# Redesigning a nanobody against a Natrialbaceae DUF4242 protein

Target, a DUF4242 domain-containing protein from Natrialbaceae: MSEPELEDFLILRDLDEPLSGETFEAAAEGSVDAVQDLKDEGVGIRWVKSDVRTQQDGAVVGTVCHFQAEDEDTLYKHADRAGLPVTRIDRHGKTLANE

Starting nanobody (VHH): QVQLVESGGGLVQAGGSLRLSCAASGSIFRILKSGWYRQAPGKERELVAAIYQRGDIKYADSVKGRFTISRDNAKNTVYLQMNSLKPEDTAVYYCNFRIAVSDSSFAPSEDYWGKGTPVTVSS

Structure prediction before any mutation:
Amino acid sequence: MSEPELEDFLILRDLDEPLSGETFEAAAEGSVDAVQDLKDEGVGIRWVKSDVRTQQDGAVVGTVCHFQAEDEDTLYKHADRAGLPVTRIDRHGKTLANE
Amino acid sequence: QVQLVESGGGLVQAGGSLRLSCAASGSIFRILKSGWYRQAPGKERELVAAIYQRGDIKYADSVKGRFTISRDNAKNTVYLQMNSLKPEDTAVYYCNFRIAVSDSSFAPSEDYWGKGTPVTVSS
Repeated sequence: MSEPELEDFLILRDLDEPLSGETFEAAAEGSVDAVQDLKDEGVGIRWVKSDVRTQQDGAVVGTVCHFQAEDEDTLYKHADRAGLPVTRIDRHGKTLANE
Repeated sequence: QVQLVESGGGLVQAGGSLRLSCAASGSIFRILKSGWYRQAPGKERELVAAIYQRGDIKYADSVKGRFTISRDNAKNTVYLQMNSLKPEDTAVYYCNFRIAVSDSSFAPSEDYWGKGTPVTVSS
């Protein structure tokens, strides 16, 4: 039996109000545990990375998160368990970079 | 600041049923997670069932199909219906609420625990 095929997603998470980096990190602590819980249940999910979006003073306004998952519903389950907002989910296309 | 009141435990014969109840009171902004853990003598506390803010539910494998978690958001109360009880279910059951520290839609949270309610299932 092969493992579930995972698709790449980008998740935009907007905060209702800016948070200090310290408060943001405390509020986001549940994400790692939620990933592990879903993996333990046999759900295909992997947190690849998150880019934190900030104002000029460093206050956090949101993230763009790259996940690999079976489907979008898996990402909504993860967000519910982690207490994270979801503004939109898009498929992750290719990266354009200046190399 | 938040108090939890558990009820419903006790002694029951194998195959029987019990219903646990846990109500939270105090400064309750947003409940991110509520549910039950249990701890048998000499064992680690383990998750039994949890229900998350938007309705996702998780059960321990050992209780699936026998236990049902539910909640009443208006009363800040979570329930555990335990059917087809086995001696292996004997433990102290602790309710748990994870509650946001503020009214913000994304805020740090704290875990609150009940004092525990003993459940004994005799063969």

The site has a charged side, with the target's K77, D80 and R81 on one helix and D37 and E41 nearby. Beside it lies a hydrophobic patch, including L15, F24, A27, L84 and P85, bordered by the acidic stretch from D14 to E17. The nanobody's CDR2 faces the charged side, while CDR3 covers the patch and its border.

All structures here are computed, and every binding outcome is inferred from them without any measurement. Nanobody numbering is sequential. Each mutant is built on and compared with the reference, meaning the best design so far.

## The CDR2 and CDR3 contacts

R54->I/S105->I is expected to be a weaker binder than the starting nanobody. I54 keeps the arginine's backbone hydrogen bond and contact with the target's D80, but neighboring G55 loses its own bond to D80. In CDR3, isoleucine rests against the target's D16 and bonds to it through the backbone, with no hydroxyl to offer as serine did. Greasy side chains may suit these acidic surroundings poorly, though either mutation could be responsible.

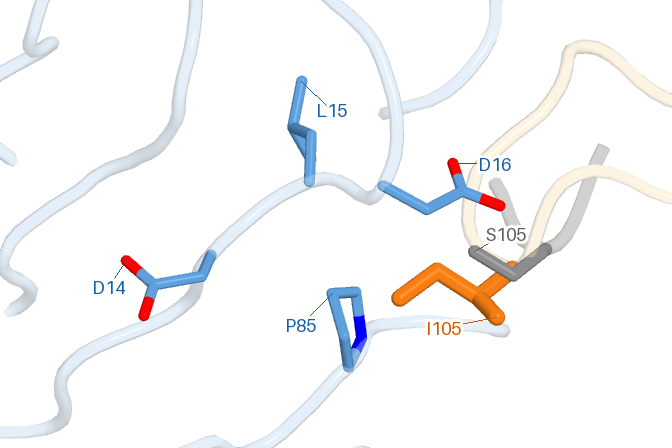
S105->I beside target D14, L15, D16 and P85, with the old side chain gray, the new one orange and target residues blue. These views use one predicted model apiece and draw its polar contacts as dashes; the discussion ignores those that don't recur across predictions.

With D56->L/S104->T, computed binding drops sharply, and no reliable complex emerges. In the reference, the binder's D56 forms salt bridges with the target's K77 and R81, and S104 hydrogen-bonds to the target's E17. Threonine retains a hydroxyl whereas leucine discards the charge, so position 56 is the likelier culprit, although this pair cannot prove it.

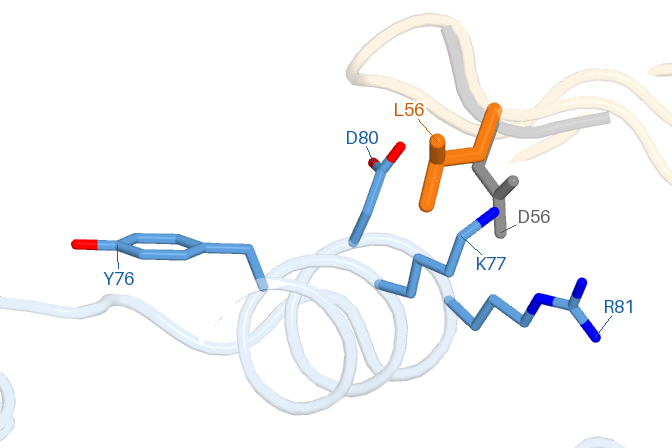
D56->L laid onto the reference pose, near target Y76, K77, D80 and R81.

K58->Y/P108->Q leaves predicted affinity about level. Y58 still touches the target's E41, giving up both the salt bridges to D37 and E41 and the repulsive approach to R81. Q108 meets target A26 and E29, where proline covered T23, A26 and A27. The pose shifts: binder K33 pairs with target D37 and binder Y37 bonds to target D40, while positions 52 to 54 lose contacts with D80. Gains and losses seem to cancel, and the starting design remains the reference.

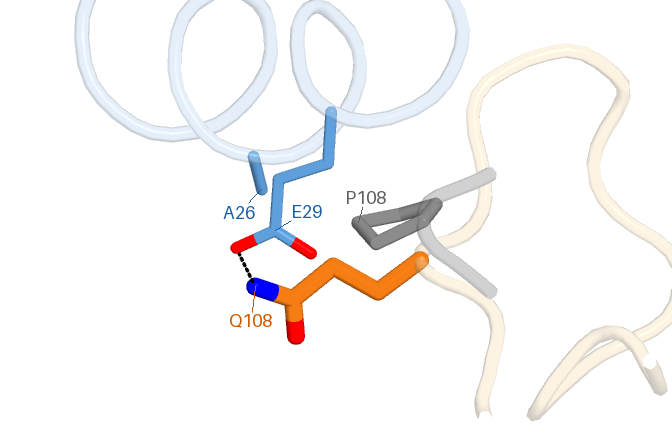
P108->Q near target A26 and E29, with the old binder laid onto the new pose.

## The D80 helix and the hydrophobic patch

R54->K alone makes no real difference to the modelled interaction and is not kept. Lysine lies against the target's D80 and makes the same backbone hydrogen bond as arginine. That bond needs no guanidinium group, which probably explains the tolerance.

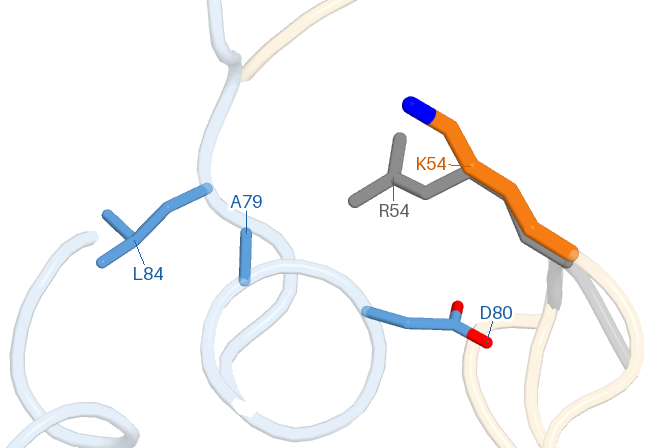
R54->K beside target A79, D80 and L84.

Predicted affinity falls for F106->Y. The binder's F106 sits among target L15, F24, A27, A28, L84 and P85. Tyrosine keeps these neighbors and reaches L19, and binder L32 now touches target G83, so lost contacts do not explain the result. A plausible cost is placing a hydroxyl among nonpolar groups, where it gives up water without gaining a hydrogen-bond partner.

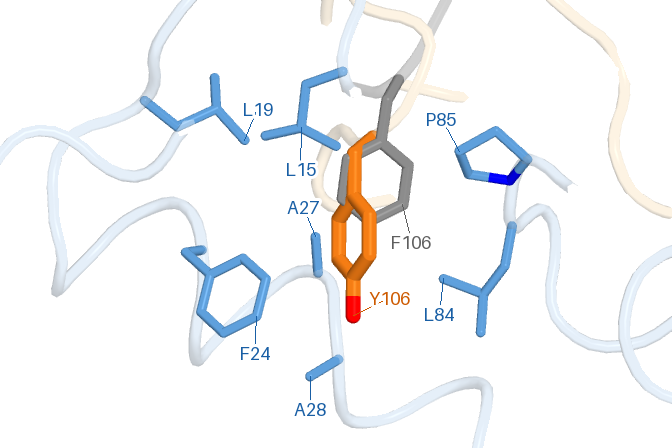
F106->Y among target L15, L19, F24, A27, A28, L84 and P85.

D56->V is expected to be a much weaker binder, and it finds no trustworthy pose. This time the binder's aspartate is changed alone. Valine cannot pair with the target's K77 and R81, and its branching may also strain the turn that bonds to D80. That supports reading D56 as an anchor.

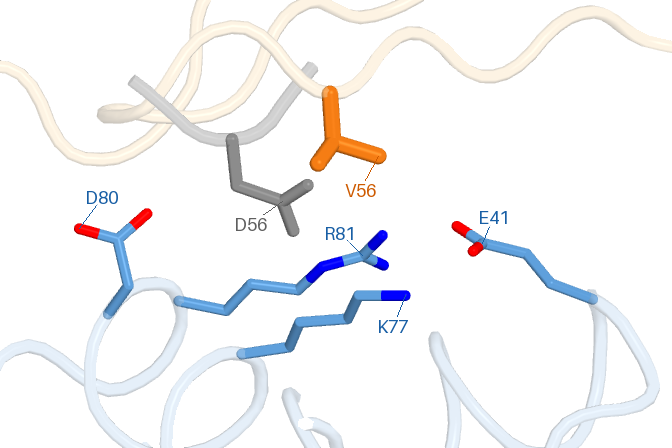
D56->V with target E41, K77, D80 and R81.

For R54->Y/F106->H, the modelled interaction gets far weaker, leaving no dependable complex to inspect. The mutant puts a bulky ring where arginine lay against the target's D80, and a polar imidazole where phenylalanine filled the hydrophobic patch. The second would echo the tyrosine result at 106, but the two effects cannot be separated.

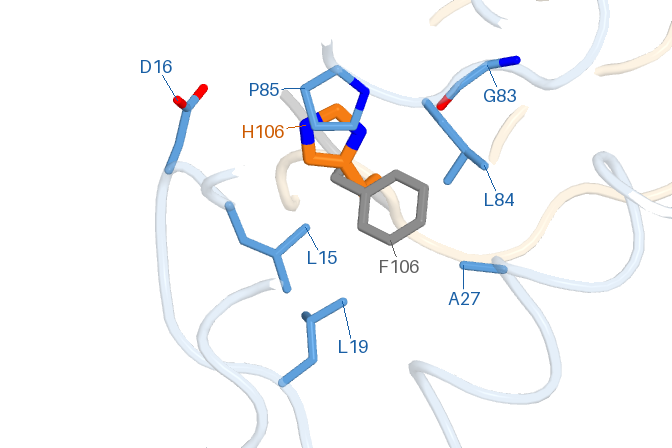
F106->H with target L15, D16, L19, A27, G83, L84 and P85.

Y52->E/R54->K also sends computed binding steeply down, with no convincing placement on the target. Since R54->K was neutral alone, suspicion falls on position 52. The binder's tyrosine lies across target D80 and R81. Glutamate might in principle pair with R81, but it removes the ring and brings a negative charge close to D80.

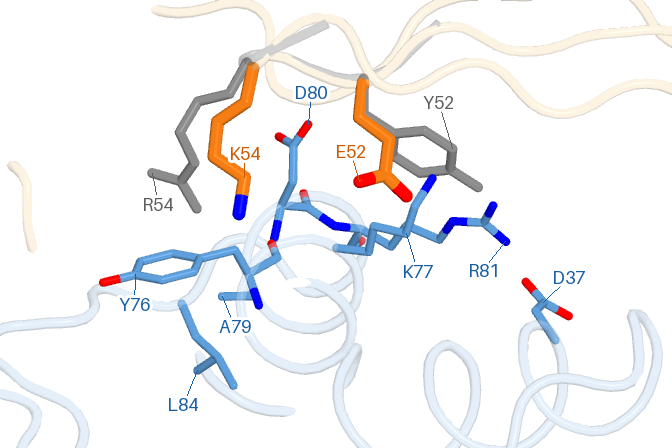
Y52->E/R54->K laid onto the reference pose, near target D37, K77, D80 and R81.

## The D14–E17 border and the surface around R81

S105->N raises predicted affinity and becomes the reference. Serine hydrogen-bonded only to the target's D16. Asparagine bonds to the backbone of D14 and D16, adds a bond from its own backbone to D16, and nestles against L15, D16 and P85. Binder S104 also gains a bond to D16 and contact with E17, and binder L32 meets target G83. An amide can both donate and accept hydrogen bonds, which seems well matched to this exposed backbone.

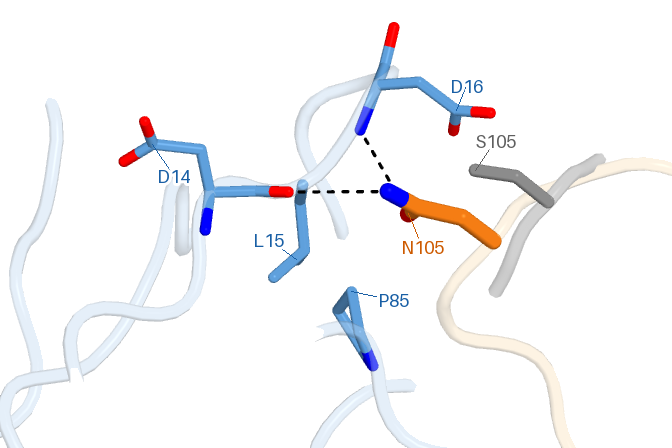
S105->N with target D14, L15, D16 and P85.

Adding G55->R leaves computed binding essentially unchanged, so glycine stays. In the new reference, G55 only grazes the target's D80. R55 makes a backbone hydrogen bond to it but no salt bridge, so the added charge apparently goes unused.

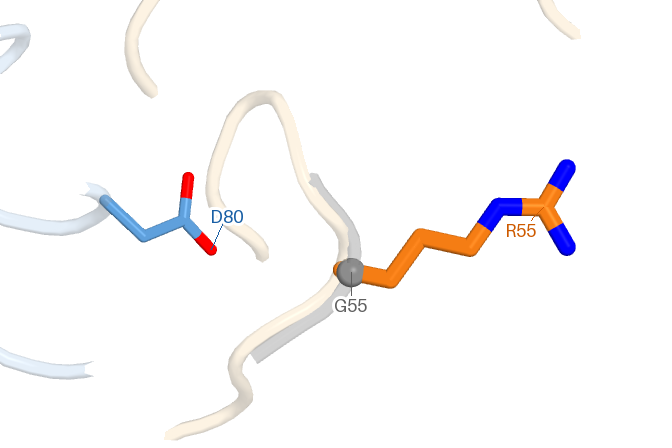
G55->R next to target D80.

The modelled interaction gets stronger with Y52->W/I57->W, and both mutations are carried forward. Y52 in the reference rests on the target's R81 alone, whereas W52 spans D80 and R81, and binder D56 regains its salt bridge to K77. W57, like isoleucine, hardly reaches R81. The contacts point toward the broader ring at 52, a good shape for lying against arginine, but neither mutation is tested alone.

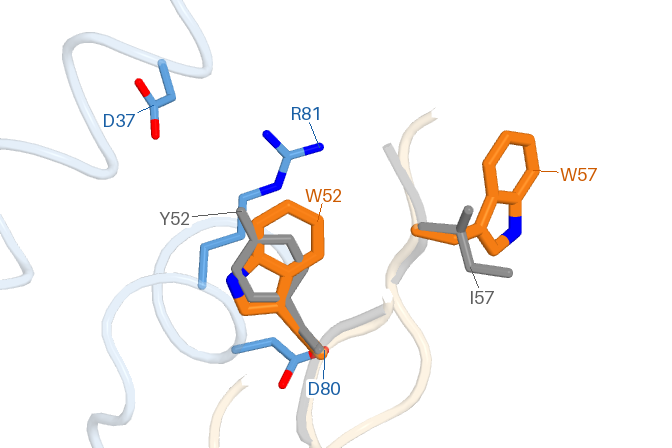
Y52->W/I57->W with target D37, D80 and R81.

D103->W has little effect on predicted affinity and is dropped. Both side chains remain at the fringe of the target's D16, and the only addition is a contact between binder D56 and target D80. Position 103 seems too peripheral for size or charge to matter much.

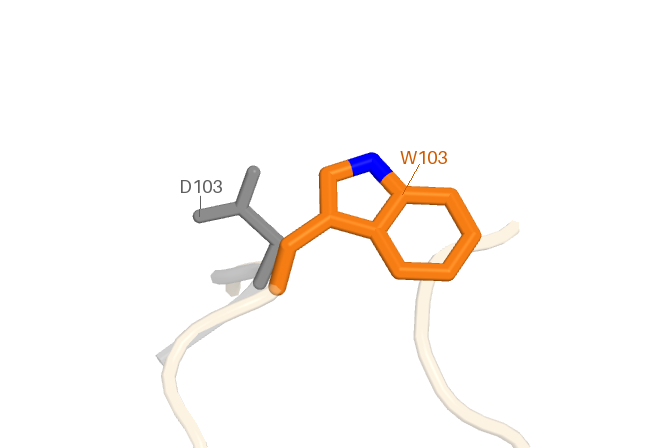
D103->W, with no target residue close enough to be drawn.

Computed binding goes down a long way with W52->L. Leucine leaves the target's D80 and scarcely brushes R81. The backbone hydrogen bonds from binder Q53, R54 and G55 to D80 all disappear, although the Q53 side chain finds D80's backbone. Hydrophobicity alone appears insufficient here: a broad ring probably holds the CDR2 turn in position.

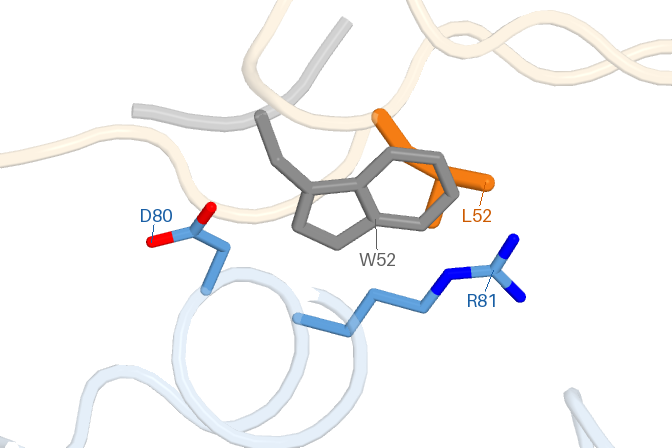
W52->L beside target D80 and R81.

R98->N is expected to bind about as well as the reference, which stays in place. The binder's arginine had only marginal contact with the target's R81, and asparagine has no lasting target contact. W52 gains a hydrogen bond to R81's backbone, but neither this nor removing a positive charge near R81 brings a clear predicted benefit.

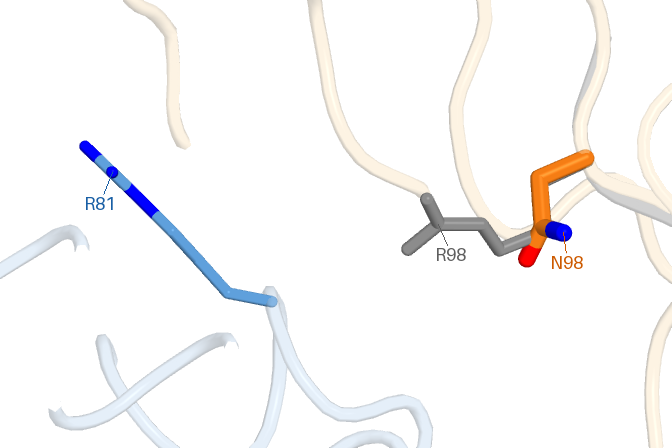
R98->N near target R81.

## CDR3 along the border and the patch

With S104->H, the modelled interaction holds steady, and serine is retained. S104 bonds to the target's D16 and touches E17, while histidine bonds to and lies against both. Meanwhile, binder L32 loses target G83, and binder F106 loses the contact it has with target L19 in the reference. The local gain may be offset by poorer seating next door.

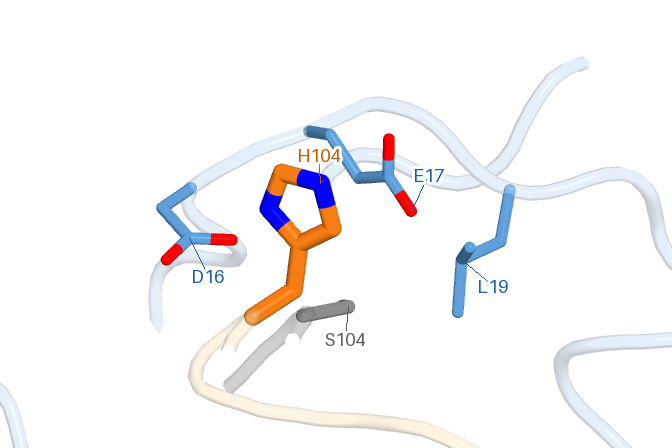
S104->H with target D16, E17 and L19.

F106->L is expected to be a stronger binder and takes over as the reference. Leucine keeps target L15, L19, F24, A27, L84 and P85, giving up A28. Binder S104 gains a hydrogen bond to E17, while L32 loses G83. The patch evidently does not require a ring, and a smaller, more flexible nonpolar side chain may let CDR3 settle more comfortably.

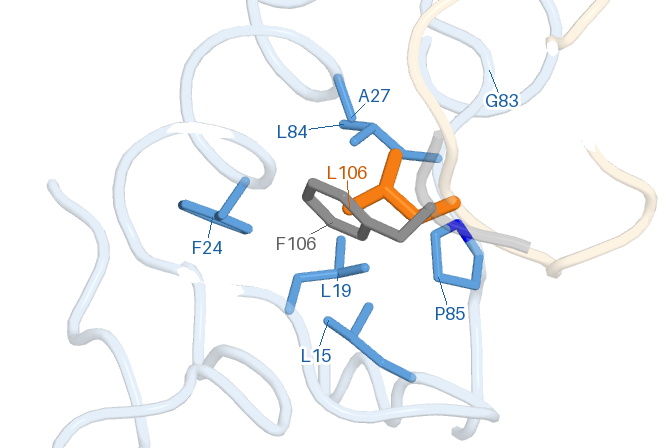
F106->L among target L15, L19, F24, A27, G83, L84 and P85.

## The whole interface

The best design overall carries Y52->W/I57->W/S105->N/F106->L. Its predicted affinity is far above that of the starting nanobody, and its interface is modelled with confidence.

Final nanobody: QVQLVESGGGLVQAGGSLRLSCAASGSIFRILKSGWYRQAPGKERELVAAIWQRGDWKYADSVKGRFTISRDNAKNTVYLQMNSLKPEDTAVYYCNFRIAVSDSNLAPSEDYWGKGTPVTVSS

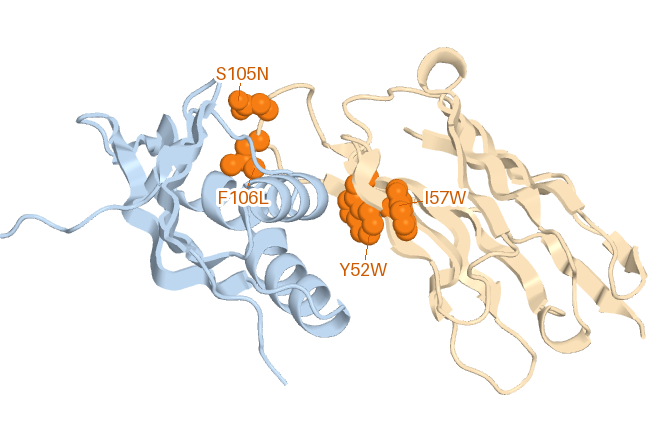
The final complex, with the target pale blue, the binder pale orange and the side chains that differ from the start as orange spheres.

On the charged side, the predictions favor a large aromatic at binder position 52 across target D80 and R81, and aspartate at 56 paired with K77 and R81. Between them, the backbone of residues 53 to 55 bonds to D80, and either arginine or lysine serves at 54. W57 accompanies W52, but its own contribution is unknown.

In CDR3, the predictions favor asparagine at 105 to engage the backbone of the target's D14 and D16. Position 106 needs a purely nonpolar side chain for the patch, with leucine ahead of phenylalanine. The changes tried at 55, 98 and 103, histidine at 104, and the paired change at 58 and 108 offer no clear predicted gain.

What the predictions argue against is losing the ring at 52, replacing the charge at 56 with an aliphatic side chain, or bringing a polar group into the patch at 106.